# Designing a helical minibinder against RimM

The target is RimM from Reichenbachiella, a factor that helps the small ribosomal subunit mature.

Target sequence: MTVDDCYQIGHVIKTHGLKGEVQLFLDVDNPLAYQEMESMLVQQDDSLIPFFIEHLQISASKAIAKFEEVDDIEEAKVLVASQLYLPLSVLPDLEAGEYYLHQLVGMDLYDKDNYIGKVKELFEIGPQELISVIHQEKEVLIPLKDEIIKKVDIQNNRIDADIPDGLIDIYLEDEN

Starting binder: HRPLTKAEQAAKLQRFRPIVLSLKRKLERRVARNGGRMNKEMRTIARMIEEPMEAYRIGVEELRNQ

Here is the predicted structure of the unmutated complex.
Amino acid sequence: MTVDDCYQIGHVIKTHGLKGEVQLFLDVDNPLAYQEMESMLVQQDDSLIPFFIEHLQISASKAIAKFEEVDDIEEAKVLVASQLYLPLSVLPDLEAGEYYLHQLVGMDLYDKDNYIGKVKELFEIGPQELISVIHQEKEVLIPLKDEIIKKVDIQNNRIDADIPDGLIDIYLEDEN
Amino acid sequence: HRPLTKAEQAAKLQRFRPIVLSLKRKLERRVARNGGRMNKEMRTIARMIEEPMEAYRIGVEELRNQ
């Protein structure tokens, strides 16, 4: 498994206490979504090494973690500054509203099982959330609403949508 | 997650504006070709444009008031 099959979730800041705990920085949009994770990948040299979590207590963007087999401060010191990853495959399938918005960029969008294109950009402007998708060399805006976005499948890099008839076609019209 | 700077907000609006205005023009052209009347498909598209246009207006107003 390479870094290309994973996404970074943060790094180890420092040791915590004398019994092997460490403080993590969780560089993710919603740290609390990770409260139930059972393991993570810790980069050591050129390798991603699995570490299993005994307990994890998240507060804002920081967490205190106790890893299995890391039982004293000297073992914990080895982990300081290490980068932290999760495999893309461990994220569950999400219903609309459960995905992390930044993860949508680069995903493949399907409308009623027809491929539309890859998500190019996320727009969070005022109270509105939209994505742009390149379809037939045109940039199409899709609102992130439950009646449109039906399923977000991180593992398969796929968004399933039900886009109103005619919306995509109008973007394909000539500017003139 | 940090608030966007004024420059970052302006850059987002510069990227957003041509897309939403192009869509608005295309809908207006379809309505004109249909004698100024909206059919069901056009009304659906108009509802979908409303949110992007409102987001654009809010973003511009926020920059003006900074």

The site combines a hydrophobic strand surface (Phe123, Ile125, Leu130, Leu141), flanked by Glu121 and Glu139, with a short helix (Leu167, Ile170, Tyr171) and an acidic tail (Glu173 to Glu175). The binder lays two helices across it. All structures and outcomes here are computed predictions, not experimental measurements. Swapped residues always belong to the binder, and the partners they touch belong to the target.

## The edges of the site

The first variant changes lysine 12 to tryptophan and leucine 27 to phenylalanine. Lys12 hydrogen-bonds to the backbone of Leu122, and Leu27 packs against Ile170. The pair is expected to hurt, and no reliable pose emerges. A lost hydrogen bond or added bulk could be responsible.

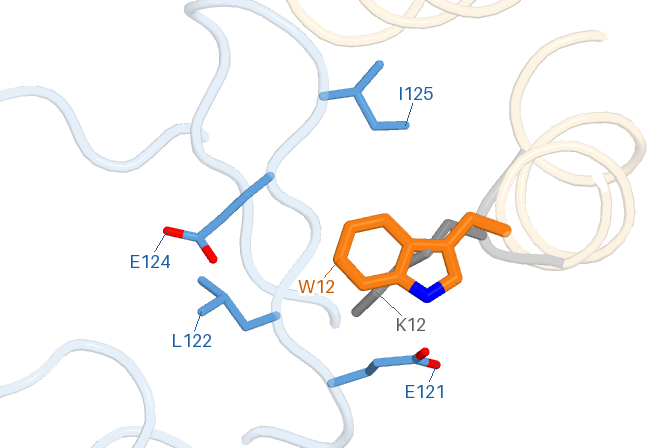
Lysine 12 to tryptophan near target Glu121, Leu122 and Glu124, with the old side chain gray, the new one orange and target residues blue. In every panel, a dashed line is a polar contact in that particular model; the description keeps to bonds found in a majority of the models.

Next come arginine 15 to methionine and glutamate 41 to aspartate. Arg15 forms salt bridges with Glu121 and Glu139 and rests on Phe123, while Glu41 touches Gly166. The predicted loss is large, with no dependable placement. Removing a positive charge from between acidic partners is the likelier cause.

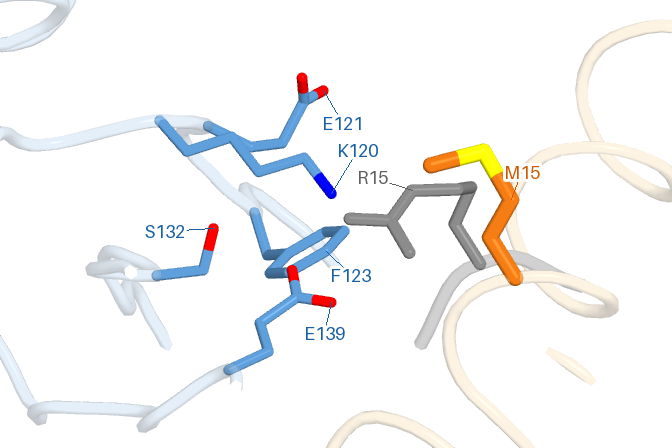
Arginine 15 to methionine beside target Glu121, Phe123 and Glu139.

In the second helix, methionine 42 to glutamine and glutamate 50 to arginine alter residues with no steady target contact. The calculation favors this variant, which becomes the current lead. Neither new side chain holds the target either, although binder Gln9 now reaches Ile125 and Leu13 reaches Phe123. The contacts do not explain the gain, though an added positive charge may suit this acidic target.

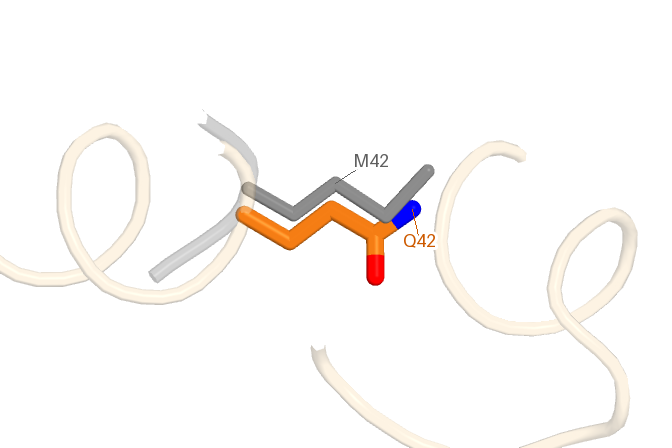
Methionine 42 to glutamine, with the old binder laid onto the new pose and no target residue close enough to draw.

## The first helix and the strand surface

With Gln42 and Arg50 in place, isoleucine 19 to leucine is paired with lysine 26 to glutamine. Ile19 packs on Glu139, Leu141 and Tyr171. Lys26 hydrogen-bonds to the backbone of Ile170, Tyr171 and Glu173 and forms a salt bridge with Glu175. The variant is expected to be a much weaker binder, and its pose is uncertain. Glutamine probably cannot replace a charged amine among those oxygens, though leucine's different branching may also matter.

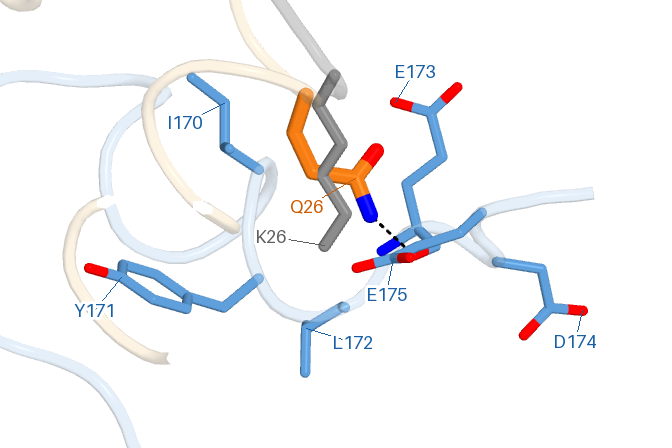
Lysine 26 to glutamine among target Ile170, Tyr171, Glu173 and Glu175.

Another variant combines isoleucine 19 to methionine, at the same Leu141 and Tyr171 contact, with glycine 59 to alanine, which only grazes Ile125. This is a predicted loss. Met19 keeps Glu139 and Leu141 but trades Tyr171 for Phe123, and Ala59 remains peripheral. Isoleucine's shape may better span the target's strand and helix.

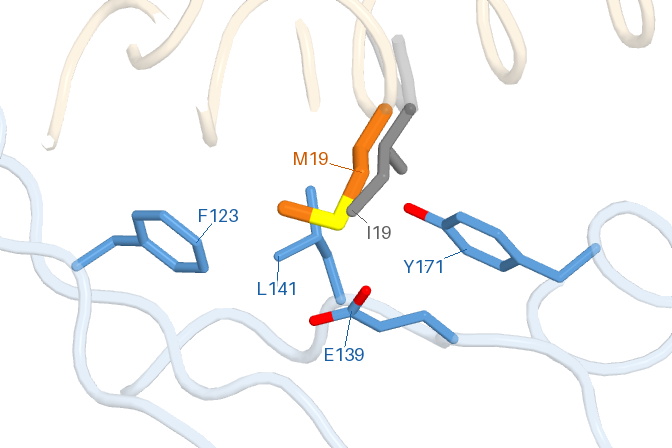
Isoleucine 19 to methionine near target Phe123, Glu139, Leu141 and Tyr171.

Leucine 13 to tyrosine and phenylalanine 16 to tyrosine both fall over the strands. Leu13 covers Phe123 and Ile125, and Phe16 nestles against Glu121, Leu122, Phe123, Ser132 and Leu141. The calculation strongly disfavors the pair and cannot place it reliably. The enclosed space around Phe16 may have no room for a hydroxyl.

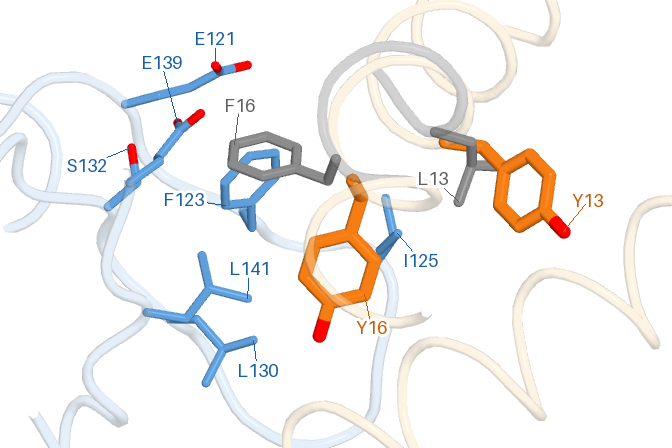
Leucine 13 and phenylalanine 16, each to tyrosine, over target Phe123, Ile125 and Leu141.

Leucine 13 to lysine revisits the Phe123 and Ile125 contact, alongside arginine 30 to lysine, whose partner is Glu173. These swaps are expected to hurt badly. The pose shifts, and Lys13 retains Ile125 but loses Phe123. Lys30 keeps the salt bridge and also touches Ile170, so suspicion falls on the charge placed over a hydrophobic patch.

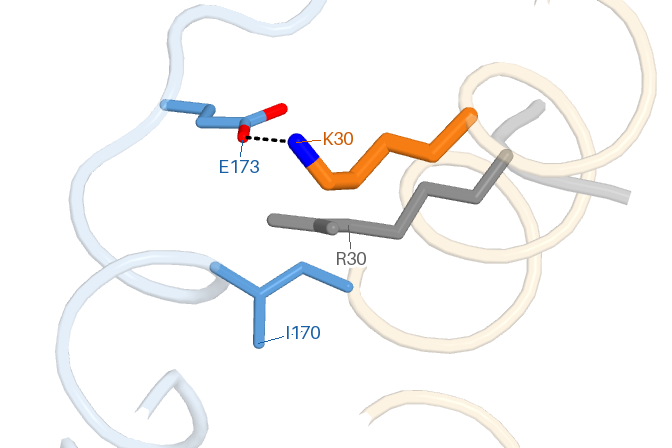
Arginine 30 to lysine near target Ile170 and Glu173, with the old binder laid onto the new pose.

## Contacts along both helices

Serine 22 to asparagine and alanine 55 to isoleucine replace small residues that respectively hydrogen-bond to Glu175 and pack on Phe123. A large predicted loss follows, without a convincing pose. Either larger side chain might push its helix off the surface.

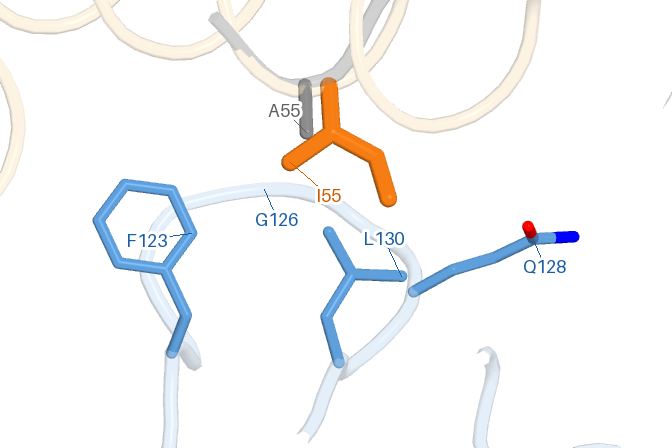
Alanine 55 to isoleucine near target Phe123, Gln128 and Leu130.

Phenylalanine 16 to tyrosine returns, now with tyrosine 56 to leucine. Phe16 sits against Phe123 and Leu141, whereas Tyr56 merely brushes Phe123. The variant is strongly disfavored by the calculation, and its placement is unresolved. The shared swap makes the hydroxyl at 16 more suspect, though it is never tested alone.

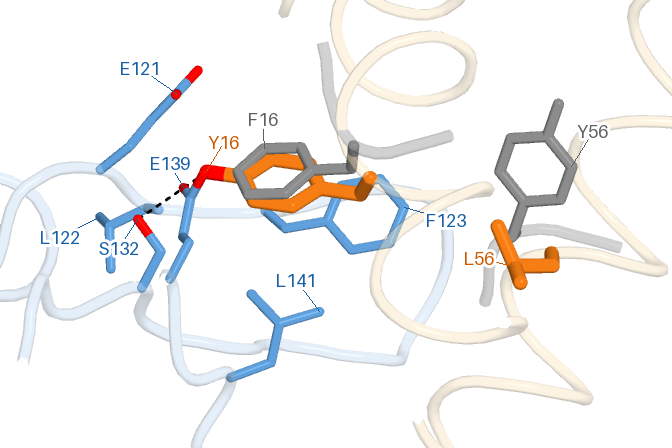
Phenylalanine 16 to tyrosine and tyrosine 56 to leucine, with target Glu121, Phe123, Ser132 and Leu141.

Arginine 15 to glutamine and phenylalanine 16 to glutamine change neighbors that supply salt bridges to Glu121 and Glu139 and packing on Phe123 and Leu141. A far weaker binder is expected, and no trustworthy pose is found. Neutral amides presumably replace neither the charge nor the aromatic surface.

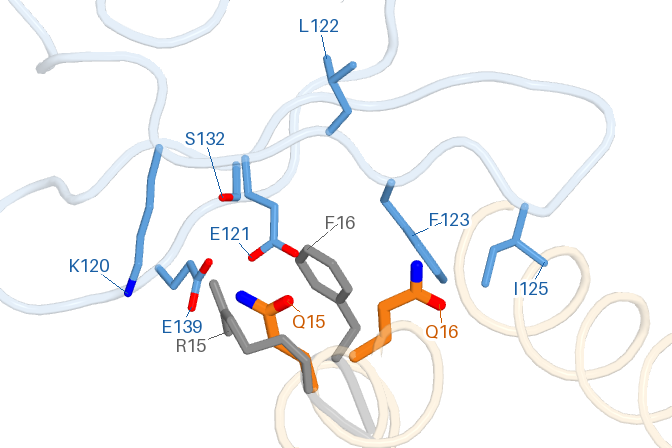
Arginine 15 and phenylalanine 16, each to glutamine, near target Glu121, Phe123 and Glu139, with the variant laid onto the earlier pose.

Near the binder's ends, leucine 4 to lysine is joined by glutamate 62 to phenylalanine. Leu4 lies on Glu124 and Ile125, and Glu62 skims Ile125. The swaps are expected to hurt. Neither new residue makes a lasting contact, so the variant may simply give up packing with nothing in its place.

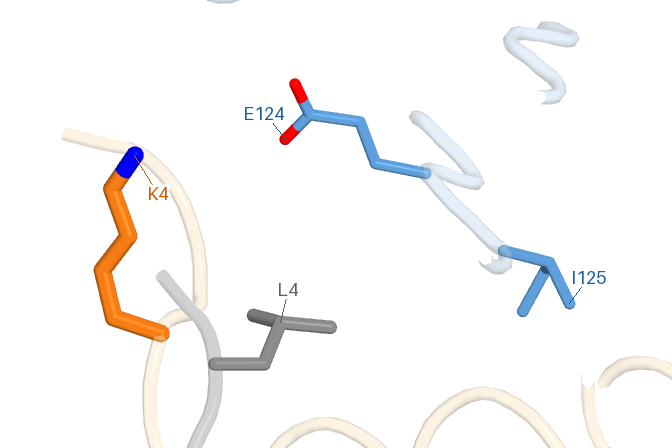
Leucine 4 to lysine beside target Glu124 and Ile125.

## Around the target's short helix

Isoleucine 19 to threonine accompanies arginine 29 to tyrosine. Ile19 spans Leu141 and Tyr171, and Arg29 hydrogen-bonds to the backbone of Asp174 and Glu175. The result is a large predicted loss with no well-defined pose. Threonine is branched like isoleucine but smaller and polar, and tyrosine probably grips the acidic tail less well.

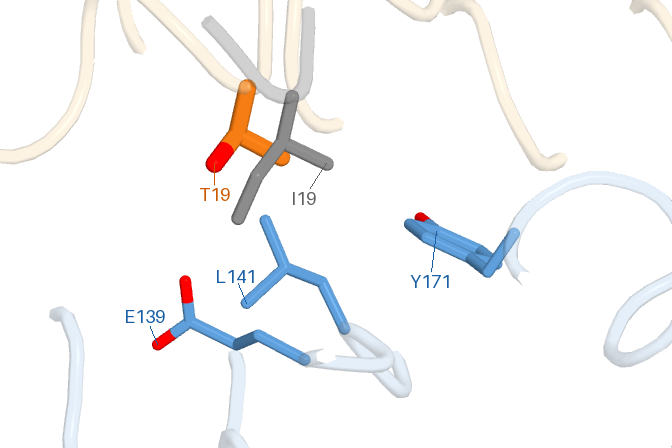
Isoleucine 19 to threonine near target Glu139, Leu141 and Tyr171.

Isoleucine 19 to methionine recurs at that contact, this time with lysine 40 to alanine, which has no regular target partner. The calculation strongly disfavors the combination. Met19 again exchanges Tyr171 for Phe123, and Ala40 stays out of contact. The contacts leave unexplained why this fares worse than the earlier methionine variant.

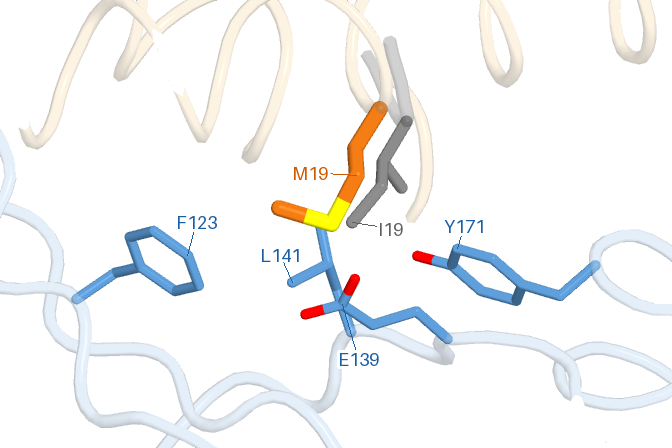
Isoleucine 19 to methionine among target Phe123, Leu141 and Tyr171.

## The middle of the second helix

Proline 52 to valine is tried with lysine 12 to tryptophan. Pro52 packs on Leu130 and Leu141, and in the current lead Lys12 forms salt bridges with Glu121 and Glu124 besides bonding to the Leu122 backbone. The pair is expected to hurt considerably. Trp12 lies on Phe123 and Ile125 without those polar links, and Val52 makes only glancing contact. Both Trp12 variants lose ground, suggesting that this position prefers lysine.

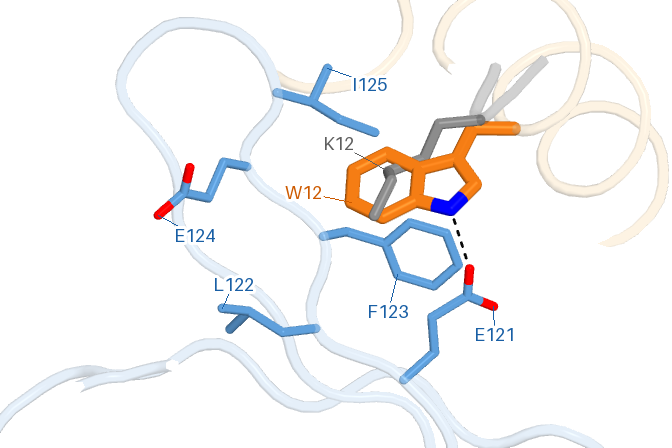
Lysine 12 to tryptophan near target Glu121, Leu122, Phe123 and Glu124.

Methionine 48 to tryptophan comes with proline 52 to aspartate. Met48 touches Pro164 and Leu167, while Pro52 rests on Leu130 and Leu141. The predicted gain is large, and this variant becomes the current lead. Trp48 packs against Pro143, Lys145, Ile148 and Pro164, whereas Asp52 only brushes Gln128 and Leu130. The broad indole plausibly fills that hydrophobic hollow, and removing proline may steady the helix, but the effects cannot be separated.

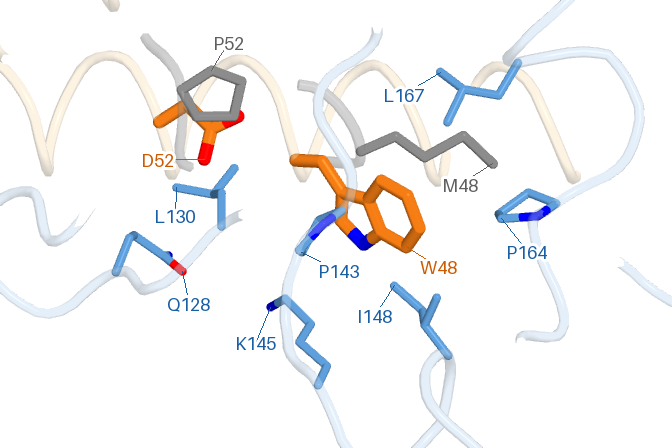
Methionine 48 to tryptophan and proline 52 to aspartate, with target Leu130, Pro143, Lys145, Ile148 and Pro164.

## What RimM wants from a binder

The best design carries Gln42, Trp48, Arg50 and Asp52. It is expected to be a much stronger binder than the start, and its interface is predicted with confidence.

Final binder: HRPLTKAEQAAKLQRFRPIVLSLKRKLERRVARNGGRMNKEQRTIARWIREDMEAYRIGVEELRNQ

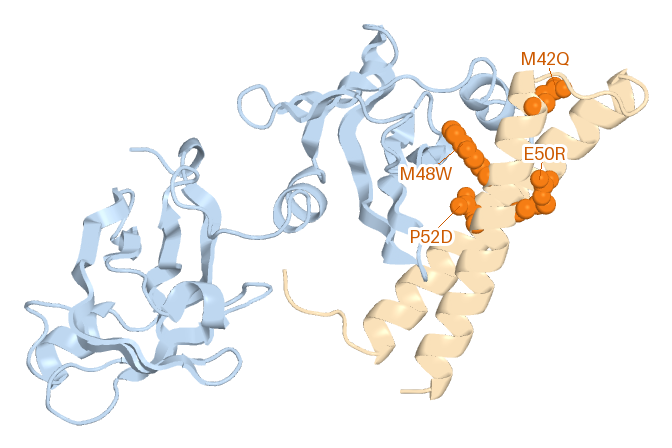
The final complex, with the target pale blue, the binder pale orange and side chains that differ from the start as orange spheres.

Since every variant pairs swaps, preferences at single positions are inferences. The predictions favor a hydrophobic center, with binder Leu13, Phe16 and Ile19 on the target's strands, Leu23 on its short helix, and a large aromatic at 48 between target Pro143 and Pro164. Around this they favor positive side chains: binder Lys12 and Arg15 at target Glu121 and Glu139, and Lys26, Arg29 and their basic neighbors along the acidic tail. Binder positions 22 and 55 appear best kept small.

The calculation disfavors variants that put polar groups at binder positions 13, 16 or 19, reshape Ile19 even conservatively, or remove the positive charge at 12, 15, 26 or 29.